The binder covers a hollow on the PPIase domain of bovine FKBP2, a peptidyl-prolyl cis-trans isomerase. Aromatic side chains line the hollow, and loops bearing glycines, prolines and basic residues form much of its rim.

Target sequence: GDVLHMHYTGKLEDGTEFDSSLPQNQPFVFSLGTGQVIKGWDQGLLGMCEGEKRKLVIPSELGYGERGAPPKIPGGATLVFEVELLKIE

The binder is an antibody Fv with a heavy chain (HC) and a light chain (LC).

Starting sequences: VH: EVQLVQSGAEVKKPGSSVKVSCKASGYTLRDYITSWVRQAPGQGLEWMGVIDPDEDILNYAQKFQGRVTITADESTSTAYMELSSLRSEDTAVYYCARHSETNLQLLAYWGQGTLVTVSS VL: NFMLTQPHSVSESPGKTVTISCTRSSGNSGTFSFQWYQQRPGSAPTTVIYEDTKRPSGVPDRFSGSIDSSSNSASLTISGLKTEDEADYYCQSSELLTLIVVFGGGTKLTVL

Co-folded model of the target and the binder:
């Protein structure tokens, strides 16, 4: 339920970047544990402290599943996120 | 054939709620992403929220947070949008739209729209 | 969250070319895709461009899309303008993680 302000970069296992908050230096803001993001984020960001950096390796079951998020994320993809927690509200 | 058929027009009083249905055919509702979009008379398109039943993602535009509820009923292949505490500025045509399978960001299929008129 | 800004209206004569801009307030346009929709009065929107530059089947090749990542913007260009192109045009983009959708304010195209 906490509101997190994050920077992130998301890549496929082969290193292909599909998304990032960094290009415009605009923090991504969402409520944790509420289904606003993929399950791997709701689970993987639990217990983060302000200023912490974390690497998440998210299997497809906790990501976008067999459907994927085409065209950028194929079905069955494992996702690698590098995240930084900027602020908890 | 993919079709989205919405419930009929409604006239509501301020302070009440409206629940618009969107019956999906030609696909399994749970497997696809549905957005709700409204358009007030003479105004632009305004996104209200999105549901992805397969991945359990649900998000609302900040403007509607606290007043809108989006659900999907797989047993009837019907998505719903409920807007509470209605005001005259909520008078609009409300659309459901299914996102594309090949481009998840594209709203590829649209319902016919449901006019909701809020008047005293 | 981000906003998409379009001109309120544009007009041009039949046979000419018009370009409608769409500027994203934050994020990198090269990281996000832009969609364009045409809407006529009384009808639901229909797609004319998706993934920045792609046309759905049935959309004439005189409709084209482009992006300029340096200005975080997209453009819809309609060449050989016809009176039937008179409509409202919306750009749209999304966030991948949340699936949120943002529309521009819309541009009324008048063909005189």
């Amino acid at each position: 339920g906490d509101v997190l302000h994050m920077h992130y970069t998301g890549k496929l296992e082969d290193g292909t970047e599909f998304d990032s908050s960094l290009p415009q230096n605009q923090p991504f803001v969402f409520s944790l544990g509420t289904g606003q993001v993929i399950k791997g984020w709701d689970q993987g960001l639990l217990g983060m402290c302000e200023g912490e950096k974390r690497k998440l390796v998210i299997p497809s079951e906790l990501g976008y599943g067999e459907r994927g998020a085409p065209p950028k994320i194929p079905g069955g993809a494992t996702l690698v996120f590098e995240v930084e927690l900027l602020k908890i509200e | 054939e993919v079709q989205l058929v919405q419930s009929g027009a409604e006239v509501k009083k301020p302070g009440s709620s409206v629940k618009v249905s969107c019956k999906a055919s030609g696909y399994t509702l749970r497997d696809y992403i549905t957005s709700w979009v409204r358009q007030a008379p003479g105004q632009g398109l305004e996104w209200m929220g999105v549901i992805d039943p397969d991945e359990d993602i649900l998000n609302y535009a900040q403007k509607f947070q606290g007043r809108v509820t989006i659900t999907a009923d797989e047993s009837t292949s019907t998505a719903y949008m409920e807007l509470s505490s209605l005001r005259s500025e909520d008078t609009a045509v409300y659309y459901c739209a299914r996102h594309s399978e090949t481009n998840l960001q594209l709203l590829a299929y649209w319902g016919q729209g449901t006019l909701v008129t809020v008047s005293s | 969250n981000f906003m998409l800004t379009q001109p309120h209206s544009v007009s041009e004569s039949p046979g000419k070319t018009v370009t409608i801009s769409c500027t994203r307030s934050s994020g990198n346009s090269g990281t996000f895709s832009f969609q364009w929709y045409q809407q006529r009065p009384g009808s639901a929107p229909t797609t004319v461009i998706y993934e920045d530059t792609k046309r759905p089947s049935g959309v004439p090749d005189r409709f084209s899309g482009s992006i300029d990542s340096s200005s975080n913007s997209a453009s819809l260009t309609i060449s050989g303008l016809k009176t039937e192109d008179e409509a409202d045009y919306y750009c749209q983009s999304s966030e991948l993680l949340t699936l949120i959708v943002v529309f521009g304010g819309g541009t009324k195209l008048t063909v005189l």

Numbering runs sequentially along each chain, and residues without an HC or LC prefix belong to the target. All structures and binding effects here are computed, not measured. Each mutant is built on and compared with the template, the best design so far, and its substitution is kept only where stated.

## Mutant 1: LC L96I

LC L96, in CDR-L3, lies against target F18 and I73, and its backbone hydrogen-bonds to Y64. With isoleucine, predicted affinity falls. The new residue keeps these contacts and adds D19 and A69, so the contacts alone do not explain the loss.

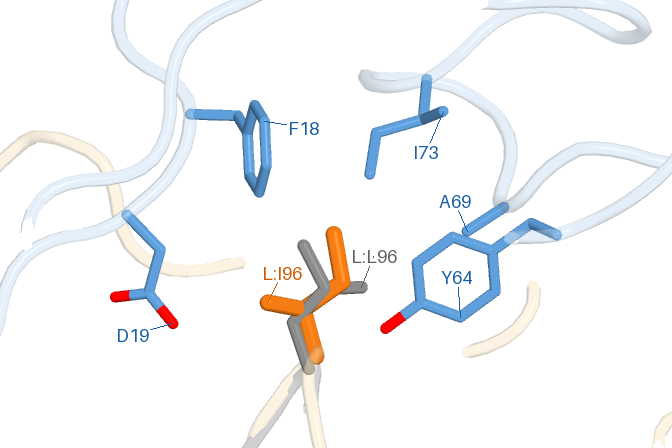
LC L96I with target F18, D19, Y64, A69 and I73, showing the old side chain in gray, the new in orange and the target in blue. Throughout, dashed lines are the polar contacts of just the one model drawn; the text follows the consensus of the predictions, so the two can differ.

## Mutant 2: HC T102I

HC T102, in CDR-H3, only grazes target P70 and P71. Isoleucine leaves predicted affinity about the same. It sits just as loosely, so its extra hydrophobic surface probably goes unused.

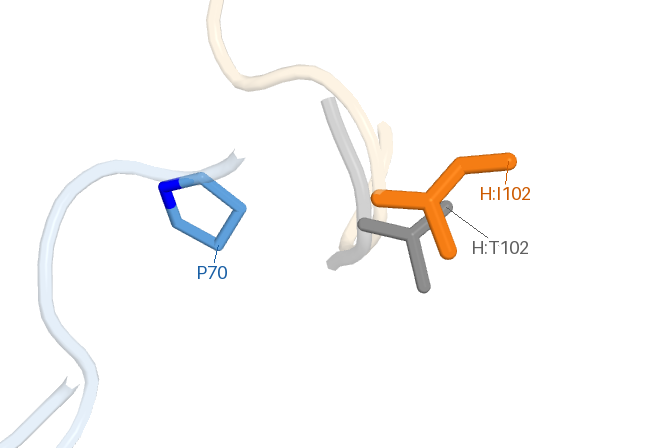
HC T102I beside target P70.

## Mutant 3: HC E55N

HC E55, in CDR-H2, rests against target Y64. Predicted affinity rises with asparagine, and this mutant becomes the template. The Y64 contact persists, and a shorter, neutral side chain may suit that aromatic neighbor better than a carboxylate.

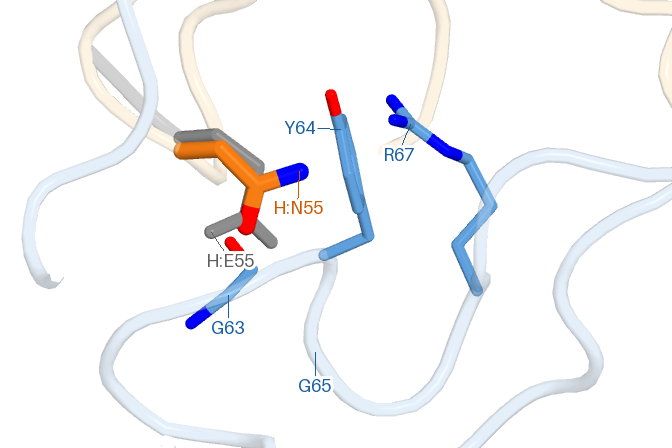
HC E55N with target G63, Y64, G65 and R67.

## Mutant 4: LC S29F

LC S29, in CDR-L1, touches target Q26 and F28 and shares a backbone hydrogen bond with S21. Phenylalanine makes little difference to predicted affinity. The ring finds no stable contact, but LC N28 now bonds to S21, which may compensate.

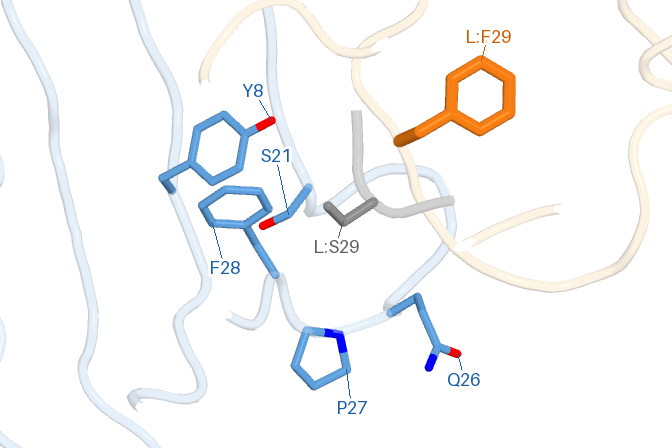
LC S29F near target Y8, S21, Q26 and F28.

## Mutant 5: LC L96I

In the present template, LC L96 touches target F18 and D19 and bonds through its backbone to Y64. Predicted affinity holds roughly steady with isoleucine. The bond remains, and F18 is exchanged for A69 and I73, apparently an even trade in this setting.

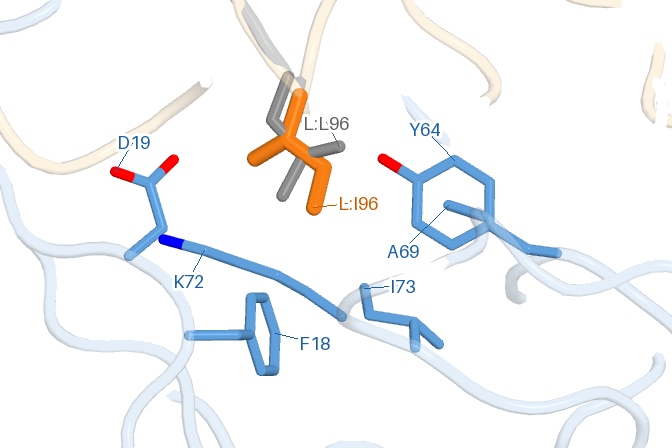
LC L96I among target F18, D19, Y64, A69 and I73.

## Mutant 6: LC L97K

LC L97 reaches into the hollow, among target Y8, F28, W41 and F81. When lysine replaces it, predicted affinity falls steeply. Lysine hydrogen-bonds to Y8 and forms a salt bridge with D19, but loses F81. These polar gains probably cannot repay the cost of burying a charge among aromatic rings.

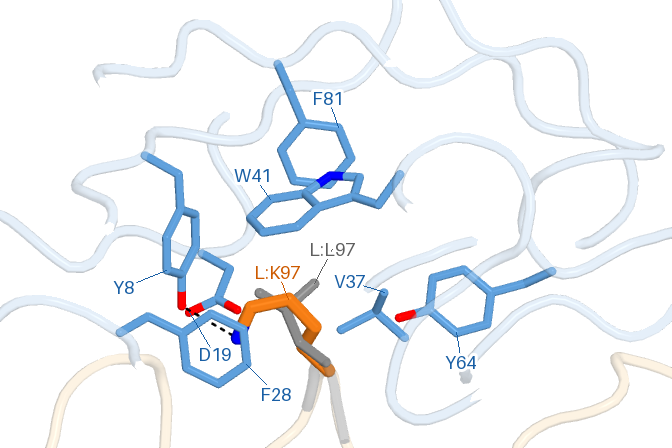
LC L97K with target Y8, D19, F28, W41 and F81.

## Mutant 7: HC I57Q

HC I57 makes hydrophobic contact with target V37 and I38. Predicted affinity decreases with glutamine. The amide bonds to the Q36 backbone, but the I38 contact disappears and HC N55 leaves Y64. This patch appears to prefer a nonpolar partner.

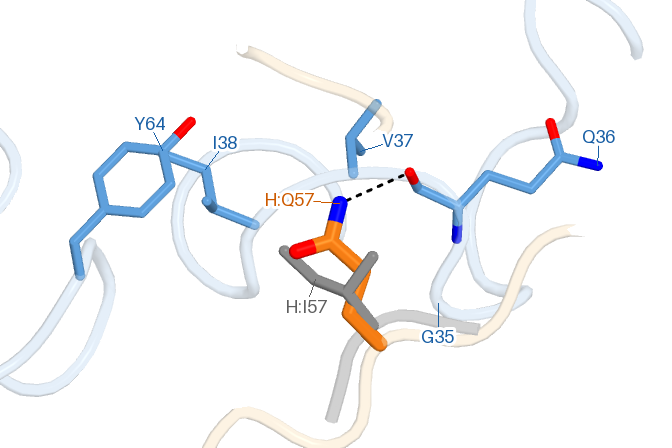
HC I57Q beside target Q36, V37 and I38.

## Mutant 8: LC S29H

Histidine replaces LC S29, the small residue next to target S21, Q26 and F28. Predicted affinity probably decreases. The histidine also reaches Y8 and P27 and bonds to the backbone from Q26 to F28. Stripping water from these polar groups may cost more than the new bonds return.

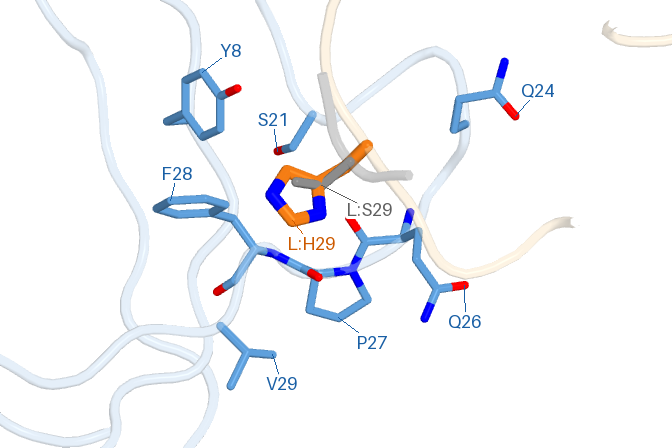
LC S29H with target Y8, S21, Q26, P27 and F28.

## Mutant 9: HC N55Y

HC N55 sits against target Y64. On changing it to tyrosine, predicted affinity falls. Tyrosine bonds to the backbone of Y64, E66 and R67, but HC I57 loses V37 and I38, and HC L58 loses its backbone bond to G35. The bulky ring seems to displace the neighboring part of CDR-H2.

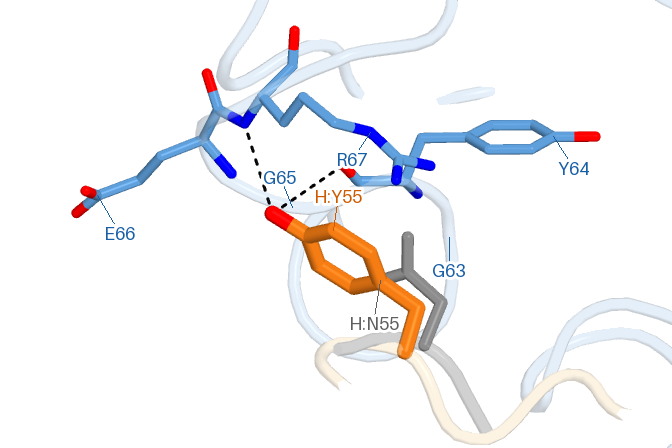
HC N55Y along target Y64, G65, E66 and R67.

## Mutant 10: HC N59Q

HC N59 lies against target Q36 and hydrogen-bonds to its backbone. Glutamine adds one methylene, and predicted affinity decreases sharply. Contact with Q36 survives but the bond does not, suggesting that it depends on the exact reach of asparagine.

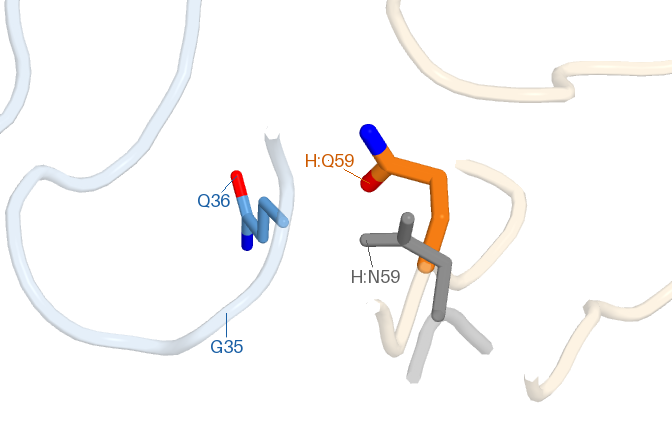
HC N59Q next to target G35 and Q36.

## Mutant 11: LC S29Y

Tyrosine takes the place of LC S29, which contacts target S21, Q26 and F28. Predicted affinity is essentially unchanged. The ring merely brushes Y8, D19 and S20, while LC N28 again engages S21, perhaps standing in for the serine.

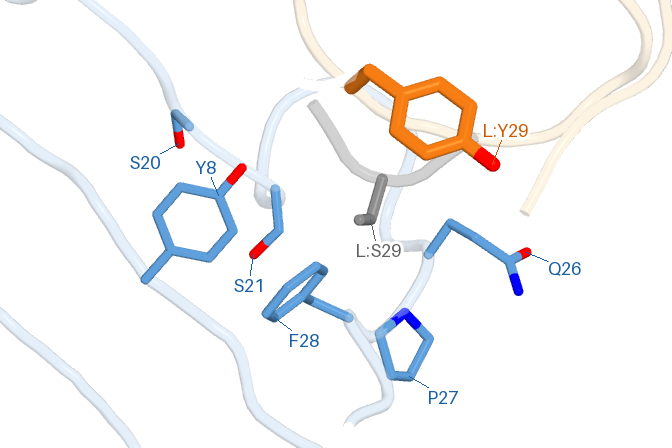
LC S29Y near target Y8, S20, S21, Q26 and F28.

## Mutant 12: HC D56E

HC D56 forms a salt bridge with target K39. Lengthening it to glutamate has no clear effect on predicted affinity. The bridge persists, probably because the flexible lysine can meet either acid.

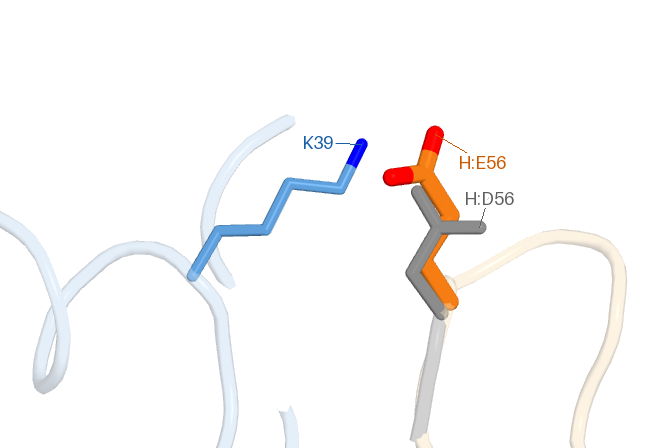
HC D56E with target K39.

## Mutant 13: HC L104T

HC L104, in CDR-H3, touches target R67, A69 and P70 and shares a backbone hydrogen bond with P70. With threonine, predicted affinity increases, and the substitution joins HC E55N in the template. Threonine keeps A69 and the backbone bond while touching less of the loop. A smaller, polar side chain may fit better beside this stretch of backbone.

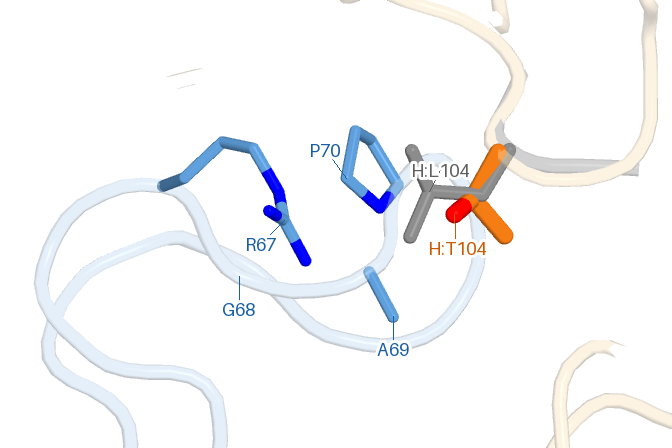
HC L104T along target R67, G68, A69 and P70.

## Mutant 14: LC T31M

LC T31 hydrogen-bonds to target D19. Predicted affinity stays about level with methionine. It gives up that bond and lies against K72, and the two changes plausibly cancel.

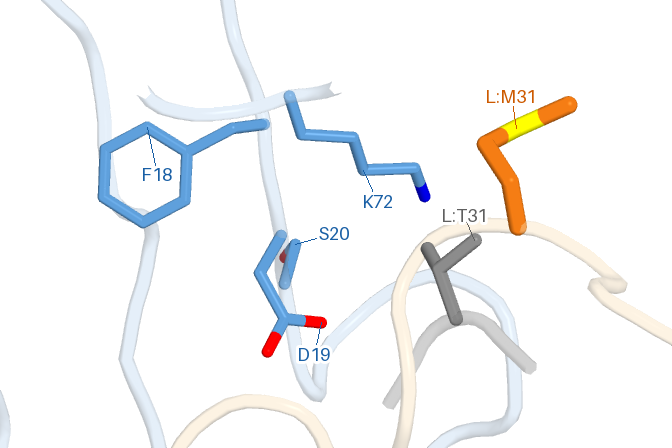
LC T31M near target D19 and K72.

## Mutant 15: LC L99H

LC L99, in CDR-L3, has no lasting contact with the target. Histidine brings a rise in predicted affinity and is carried into the template. Its ring meets target Y64, and this added aromatic contact is a likely cause. HC N103 also regains P71.

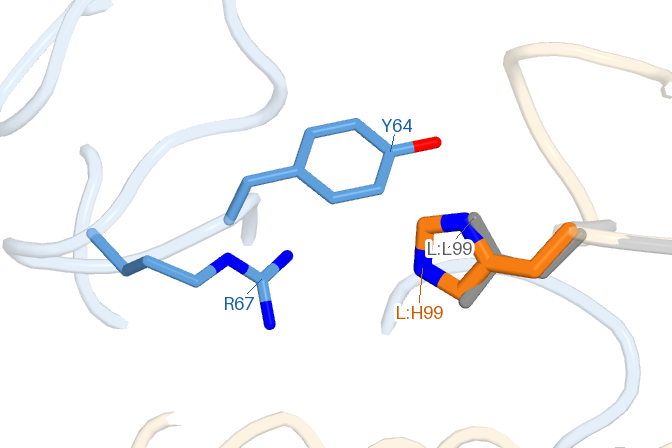
LC L99H with target Y64 and R67.

## Mutant 16: LC L96I

With LC H99 in place, LC L96 touches target D19, K72 and I73. Predicted affinity decreases when it becomes isoleucine. The new residue gains F18 and a backbone bond to Y64 but loses I73, while LC S29 loses S21 and Q26. Branching nearer the backbone may shift the neighboring loops, at a cost that depends on the template.

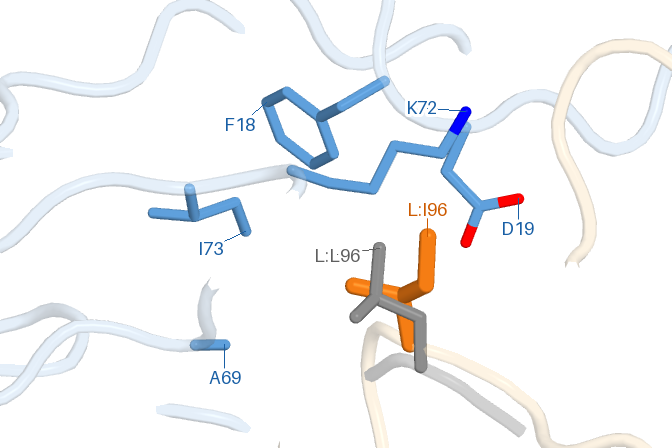
LC L96I among target F18, D19, K72 and I73.

## Mutant 17: LC S29N

LC S29 shares its backbone bond with target S21 and touches Q26 and F28. Asparagine scarcely moves predicted affinity. It bonds to the S21 and Q26 backbones, and through its own backbone to Y8, but these bonds may simply replace ones made to water.

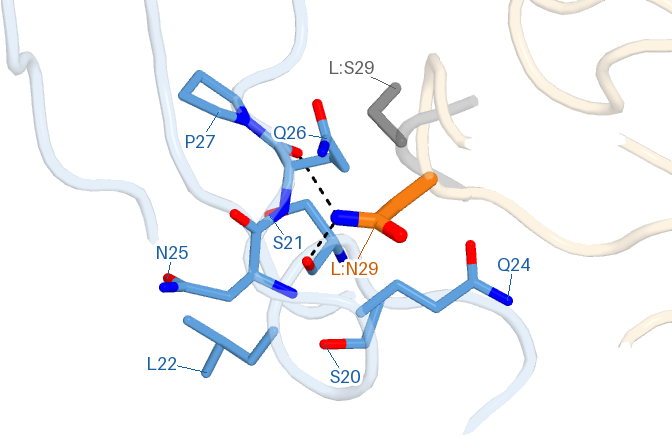
LC S29N beside target S21, Q24 and Q26.

## The final design and what the target favors

The best design is mutant 15, which combines HC E55N/L104T with LC L99H. Its predicted affinity is far above that of the start, and its interface is modelled with confidence.

Final sequences: VH: EVQLVQSGAEVKKPGSSVKVSCKASGYTLRDYITSWVRQAPGQGLEWMGVIDPDNDILNYAQKFQGRVTITADESTSTAYMELSSLRSEDTAVYYCARHSETNTQLLAYWGQGTLVTVSS VL: NFMLTQPHSVSESPGKTVTISCTRSSGNSGTFSFQWYQQRPGSAPTTVIYEDTKRPSGVPDRFSGSIDSSSNSASLTISGLKTEDEADYYCQSSELLTHIVVFGGGTKLTVL

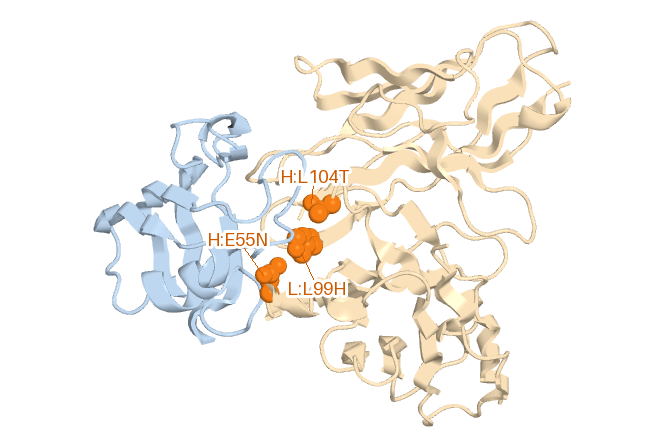
The whole final complex, with the target in pale blue, the binder in pale orange and the side chains of HC E55N/L104T and LC L99H as orange spheres.

The predictions favor a hydrophobic anchor, LC L97, in the hollow formed by target Y8, F28, W41 and F81. Nearby, leucine matches or beats isoleucine at LC 96, and histidine at LC 99 supplies a ring for Y64.

Along the rim, they favor nonpolar HC I57 against V37 and I38, and the short amide of HC N59 on the Q36 backbone. Either acid at HC 56 pairs with K39, while HC I33 and HC D52, neither of them varied, engage R67. Compact, neutral polar residues suit HC 55 and HC 104, which in the final model bond to the backbones of Y64 and P70, respectively.

The changes to avoid are a positive charge in the hollow, a bulky ring at HC 55, and glutamine at HC 57 or HC 59. The larger side chains tried at LC 29, LC 31 and HC 102 offer no predicted gain. On this surface, extra contacts are a poor guide to predicted affinity, especially when they come at the expense of existing ones.